# Side chains at the interface of a minibinder and FliJ

The starting design is a 69-residue helical minibinder that rests its first and third helices against the flagellar protein FliJ from Duganella. Every structure and outcome here is computed, and no binding has been measured.

Target sequence: MGARQFQYPLQPIAAQRQWALDALLLELNECNQALAQRHSECQAAREQVAQLTAAWREQALRGTALRADQHALWSGYLLDCRQRQANLEQALASLQEARDGLVEQVSVAQRALDAMDKHRVGLQREFVKAGLSAEFKSADDQWGVLQTIRSRDGD

Starting design: MSEIEMLEKIVKAFKKDIPEEAVKIVEEALRDIKEAEKKGASKSEIRAMSNKLTNAMEAFLYKATQKNQ

The predicted pose of the binder on its target:
């Protein structure tokens, strides 16, 4: 007779849920990588605007007046840089919201797996108890025979 | 193994353990998932449909494991 082994009756469902959690974690990792890249782009855009603004201020402090066409070019370029910065900041905020959504989905999926693991542990404990009860019954029968033999022979 | 292949195995493994009405429901849900995948449904949509199927299967089967105690 082969060894009696515990098998979790819902194991195929637990396996699918683990697969789904792993897929969510992969998506979260991809989102974190996109976030890191976007954050770097936002930082560079902020630095570019700051450098351009500082260059304009230094020009004014030297007392050199810009011609009307030079002022228009600087003003237009600064406006473009600020618009790019604003667009990147909005994209970053959107990715942060997507990340928060994925984190919540991971949390829900993990709690579902934890609940299944508690169910599995409970069933496994009952399986072990049933096996031990069967062994105690068999051992009690053997001890009863041995005690009868020992009582006839004396201790 | 793909998610659909896993769902197919789950439905096949547990068909005998749930009422015939429930079998029809989960088999229809599985067909809907396959059609959605063919139509290019997003990963999020497929995940939501899969969760509904497995949650329904777990609910039907949880009662069975409790009765065996």
């Amino acid at each position: 007779m082969g060894a009696r082994q515990f098998q979790y009756p819902l194991q195929p469902i637990a396996a699918q849920r683990q697969w789904a959690l792993d897929a969510l974690l992969l998506e979260l990792n991809e989102c974190n990588q996109a976030l890191a890249q976007r954050h770097s782009e936002c930082q560079a855009a902020r630095e570019q605007v700051a450098q351009l603004t500082a260059a304009w201020r230094e020009q004014a402090l030297r007392g050199t007046a810009l011609r009307a066409d030079q002022h228009a070019l600087w003003s237009g370029y600064l406006l473009d840089c600020r618009q790019r910065q604003a667009n990147l900041e909005q994209a970053l905020a959107s990715l942060q919201e997507a990340r928060d959504g994925l984190v919540e989905q991971v949390s829900v999926a993990q709690r579902a797996l934890d609940a299944m693991d508690k169910h599995r542990v409970g069933l496994q404990r009952e399986f072990v108890k049933a096996g031990l009860s069967a062994e105690f019954k068999s051992a009690d029968d053997q001890w009863g025979v041995l005690q009868t033999i020992r009582s006839r022979d004396g201790d | 193994m793909s998610e659909i292949e896993m769902l197919e195995k789950i439905v096949k493994a547990f068909k005998k353990d749930i009422p015939e009405e429930a079998v029809k429901i989960v088999e229809e849900a599985l067909r809907d998932i396959k059609e959605a995948e063919k139509k290019g449904a997003s990963k999020s949509e497929i995940r939501a449909m899969s969760n509904k199927l497995t949650n329904a299967m777990e609910a039907f089967l949880y009662k069975a494991t409790q009765k065996n105690q």

On binder helix 1, E3, M6, L7, I10 and F14 cover the target stretch from P9 to W19. On helix 3, binder N55 and E58 meet target R17, while R47 pairs with target E27. Binder M57, L61 and Y62 touch target I13, L10 and H119, respectively.

Each mutant is built on and compared with the reference, the best design so far, which at first is the starting design. Changes are always in the binder.

## Helix 3 at positions 58 and 61

What does E to L at position 58 do?

Result: It is expected to hurt badly. E58 forms a salt bridge with target R17, and the mutant has no reliable placement on the target. Leucine cannot pair with a charge, which probably explains the loss.

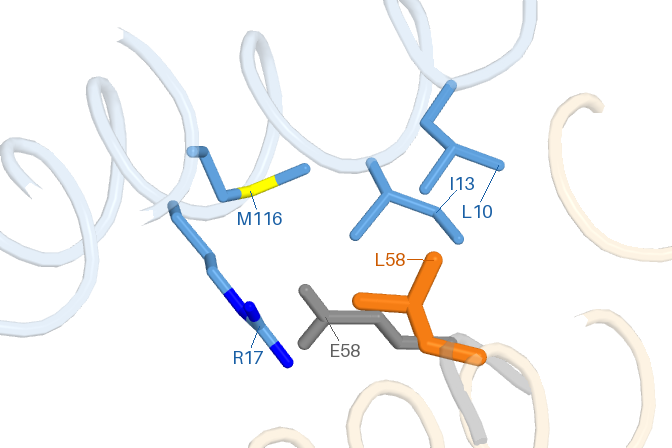
E to L at position 58, overlaid on the reference pose near target L10, I13, R17 and M116, with the old side chain gray, the new one orange and target residues blue. Dashes in these pictures mark polar contacts in a single prediction; the text counts only contacts that most of the models share.

How does E to V at position 58 fare together with L to V at position 61?

Result: The pair is expected to hurt severely. The changes remove the charge facing target R17 and shorten the side chain against target L10, and the model finds no convincing complex. The lost salt bridge could be enough, but the two effects cannot be separated.

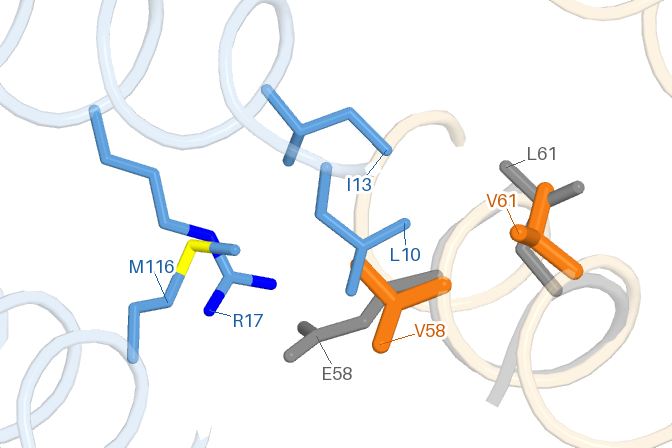
E to V at position 58 and L to V at position 61, with target L10, I13, R17 and M116.

## Along helix 1

What follows from M to Y at position 6?

Result: This is expected to hurt. M6 lies against target A15, Q16 and W19. Tyrosine keeps the latter two and hydrogen-bonds to the backbone of target P12, but loses A15. Elsewhere, binder F14 leaves target I13, while binder E58 and T65 reach target M116 and H119. The rigid ring may shift how the helices sit in this design.

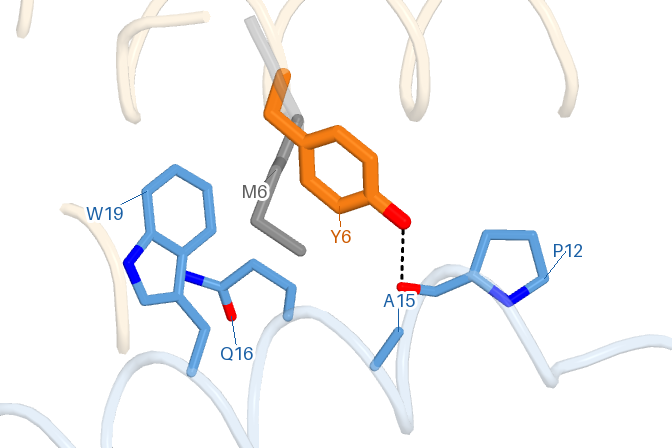
M to Y at position 6, with target P12, A15, Q16 and W19.

And E to P at position 3?

Result: Proline is also expected to hurt. It still touches target W19 but cannot make the glutamate's hydrogen bond to target Q16. That may contribute to the decline, which comes despite new contacts from binder T54 to target R17 and from binder E58 to target M116.

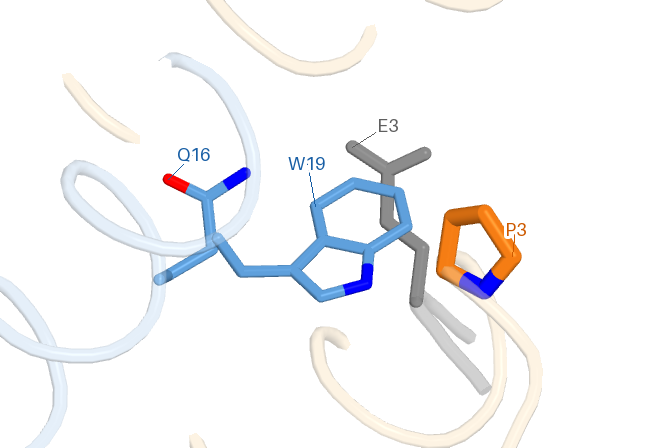
E to P at position 3, with target Q16 and W19.

What about E to A at position 3 with F to L at position 14?

Result: Little difference is expected. Alanine keeps target W19 without the bond to Q16, so that bond seems dispensable. Leucine covers target P12 and I13 but misses P9, and binder I10 loses target I13. The reference stays.

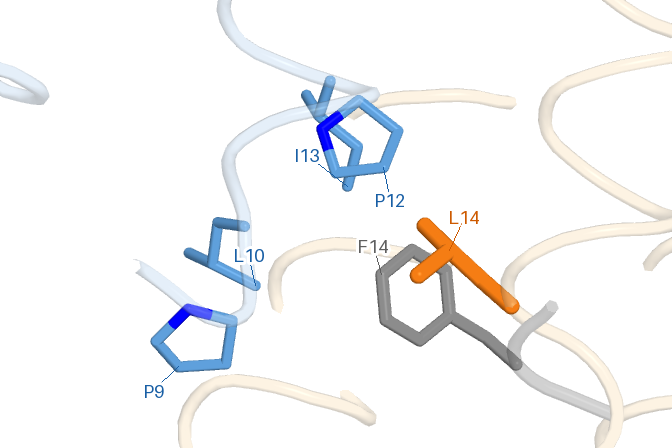
F to L at position 14, with target P9, L10, P12 and I13.

What if E to P at position 3 accompanies F to Q at position 14?

Result: The combination is expected to neither help nor hurt, and is not kept. Proline only grazes target Q16 and W19, and glutamine only brushes P12. Binder I10 loses target I13, but binder E58 and L61 pick it up, and T54 settles against target R17. Helix 3 may be compensating, though the contacts do not fully explain why this fares better than proline alone.

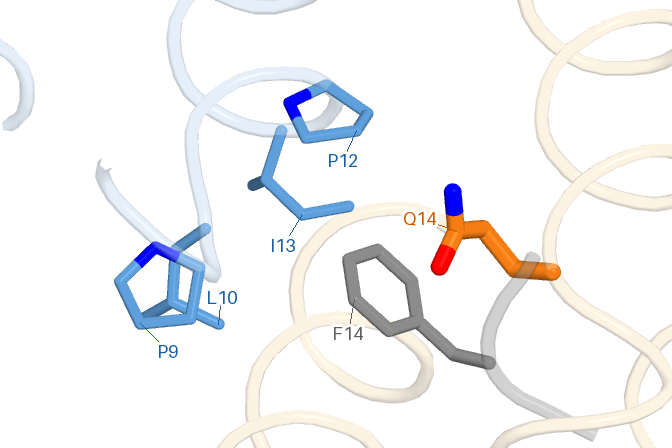
F to Q at position 14, with target P9, L10, P12 and I13.

## The middle of helix 3 and its surroundings

What is the effect of T to A at position 54?

Result: It is expected to hurt a great deal. T54 makes only glancing contact with target I13, Q16 and R17, yet with alanine the binder's placement becomes uncertain. Threonine's branched side chain may fill space that a methyl group leaves empty.

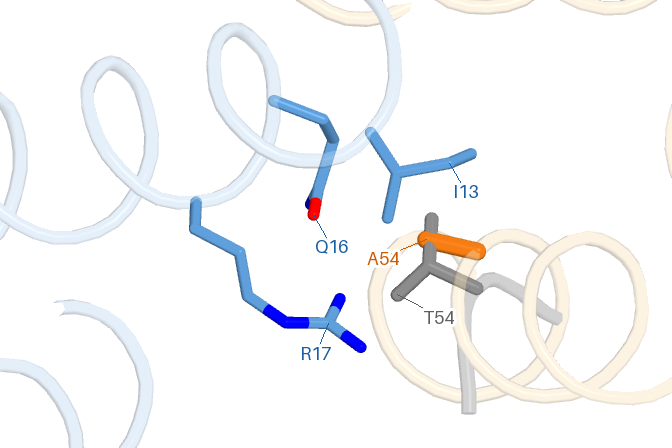
T to A at position 54, with target I13, Q16 and R17.

What is the effect of T to V at position 54?

Result: Valine is expected to help, and this mutant becomes the reference. It keeps threonine's shape, swaps the hydroxyl for a methyl and nestles against target Q16 and R17, plausibly along their nonpolar stems. Binder E58 gains target M116, and T65 hydrogen-bonds to target H119. The improvement comes even though binder E3 loses its hydrogen bond to target Q16 and L7 no longer rests on it.

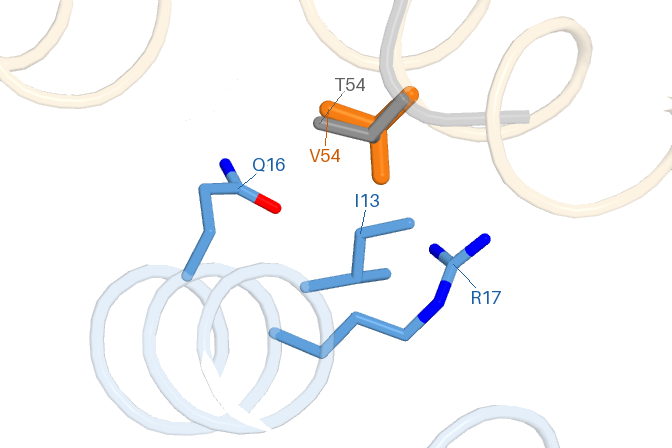
T to V at position 54, with target I13, Q16 and R17.

With V54 in place, how do F to L at position 14 and L to R at position 61 fare?

Result: Together they are expected to hurt heavily. In the reference, F14 covers target P9, L10, P12 and I13, and L61 touches L10. The mutant yields no dependable complex. Leucine at 14 was tolerated in an earlier pair, so suspicion falls on a long, charged arginine beside nonpolar L10, though it is not tested alone.

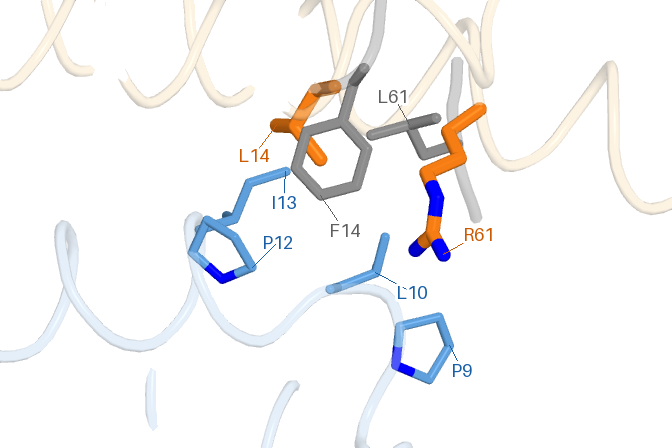
F to L at position 14 and L to R at position 61, overlaid on the reference pose near target P9, L10, P12 and I13.

What comes of V to S at position 54 with N to Y at position 55?

Result: These are expected to hurt greatly, and the model cannot settle on a placement. Serine gives up valine's bulk against target Q16 and R17, while a large ring replaces the asparagine that hydrogen-bonds to R17. Either could be responsible.

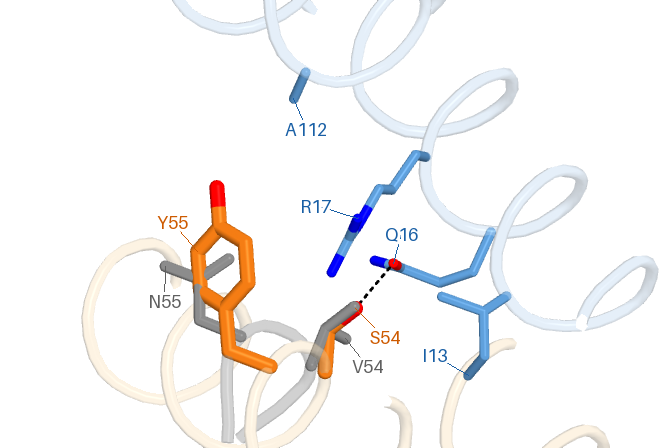
V to S at position 54 and N to Y at position 55, with target I13, Q16, R17 and A112.

## Both helices and the rim

How does M to Y at position 6 do alongside L to A at position 61?

Result: The pair is expected to help, and the new reference carries Y6, V54 and A61. Tyrosine now touches target A15, Q16 and W19, as methionine did, and alanine still reaches target L10. Since tyrosine alone was unfavorable in the starting design, its effect may depend on V54, A61 or both. The contact partners are unchanged and do not explain the gain, so neither change can take the credit.

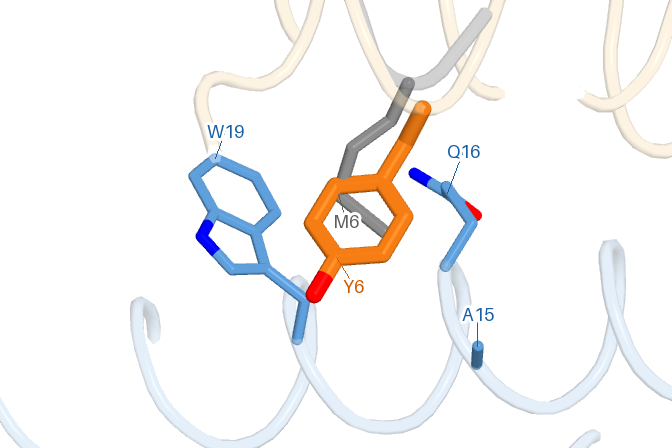
M to Y at position 6, with target A15, Q16 and W19.

What happens with D to H at position 17 of the binder?

Result: This is expected to hurt. Neither side chain, at the end of helix 1, makes lasting contact with the target. Binder M1 loses a backbone hydrogen bond to target W19 and I10 loses target I13, while L7 regains target Q16. The effect appears indirect, and its cause is unclear.

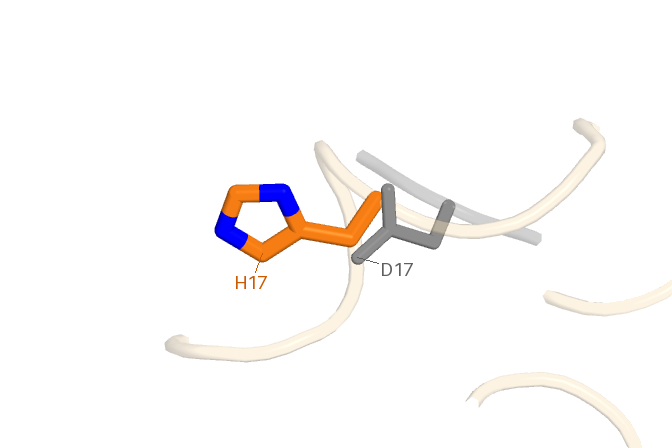
D to H at position 17, with no target residue close enough to be drawn.

## The polar residues of helix 3

What does N to L at position 55 do?

Result: Leucine is expected to hurt sharply, leaving no trustworthy complex. It is close to asparagine in size but cannot hydrogen-bond to target R17. This suggests that the amide matters, and fits the earlier loss involving tyrosine here.

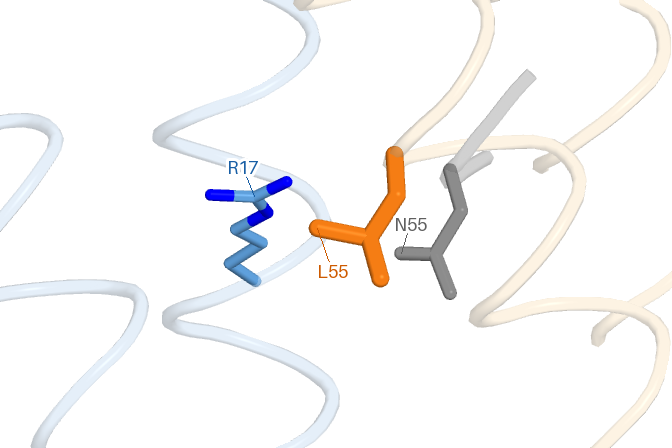
N to L at position 55, with target R17.

How about E to R at position 58?

Result: Reversing the charge is expected to hurt severely. In the reference, E58 lies against target I13 and M116 as well as pairing with R17. The mutant cannot be placed reliably, probably because it loses the salt bridge and sets two positive charges face to face.

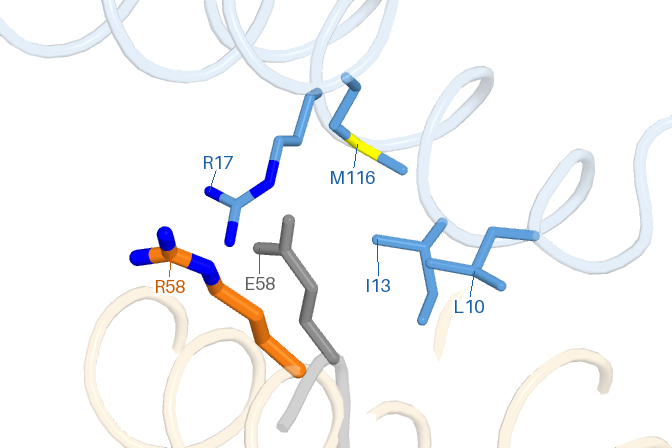
E to R at position 58, overlaid on the reference pose near target L10, I13, R17 and M116.

What if F to I at position 14 is combined with E to L at position 58?

Result: They are expected to hurt badly, and no clear binding arrangement emerges. Isoleucine removes the ring over target P9, L10, P12 and I13, and leucine removes the bridge to R17. Leucine at 58 caused a similar loss alone, so this says little about isoleucine.

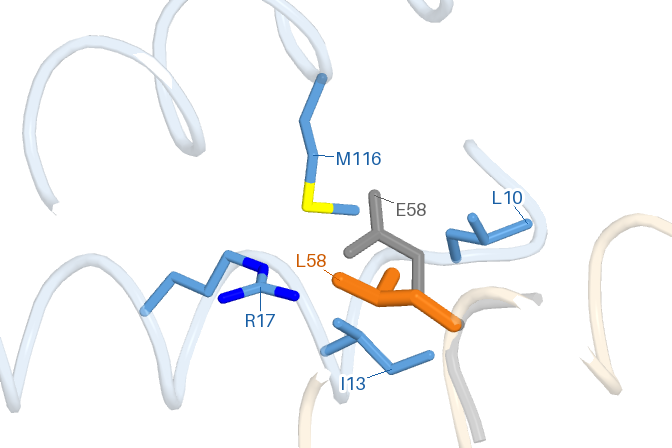
E to L at position 58, overlaid on the reference pose near target L10, I13, R17 and M116.

What does R to K at position 47 do?

Result: It is expected to hurt greatly. R47 rests on target L24, forms a salt bridge with E27 and hydrogen-bonds to Q105. Lysine keeps the charge, yet the binder's position becomes uncertain. Arginine's longer reach and flat guanidinium group probably let it serve several partners at once.

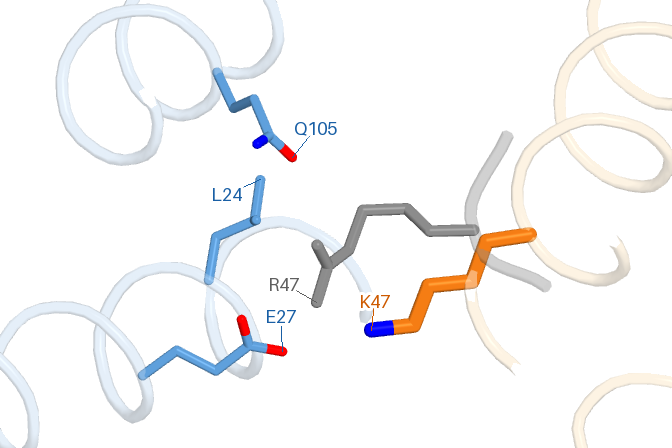
R to K at position 47, with target L24, E27 and Q105.

## What this target wants

The best design carries M to Y at position 6, T to V at position 54 and L to A at position 61. It is predicted to bind far better than the start, with a confidently modelled interface.

Final design: MSEIEYLEKIVKAFKKDIPEEAVKIVEEALRDIKEAEKKGASKSEIRAMSNKLVNAMEAFAYKATQKNQ

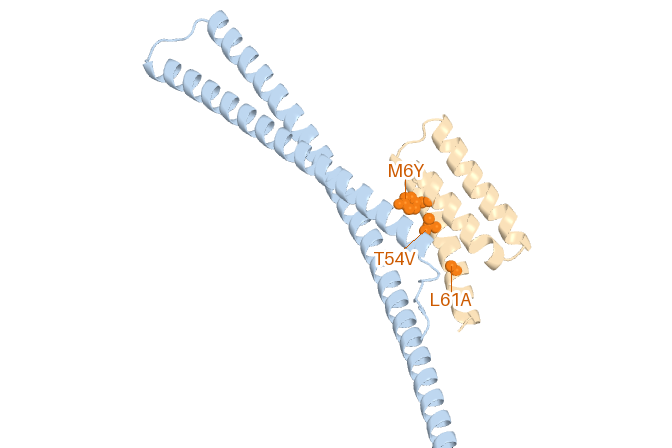
The final complex, with the target pale blue, the binder pale orange and side chains that differ from the start as orange spheres.

The predictions favor three polar anchors on binder helix 3: E58 and N55 for target R17, and R47 for target E27 and Q105. Between them, position 54 does best with the branched, nonpolar valine against target Q16 and R17.

Helix 1 supplies a mostly nonpolar cover, with I10 and F14 over the target's P9 to I13 patch and Y6 against A15, Q16 and W19. Y6 is favored only in the company of V54 and A61, the latter a small side chain beside target L10. Binder positions 3 and 14 tolerate some paired changes, without predicted gain.

The predictions argue against nonpolar or positive residues at 58, leucine at 55, lysine at 47, smaller side chains at 54 and, less certainly, arginine at 61. Histidine at 17 and proline alone at 3 carry milder costs.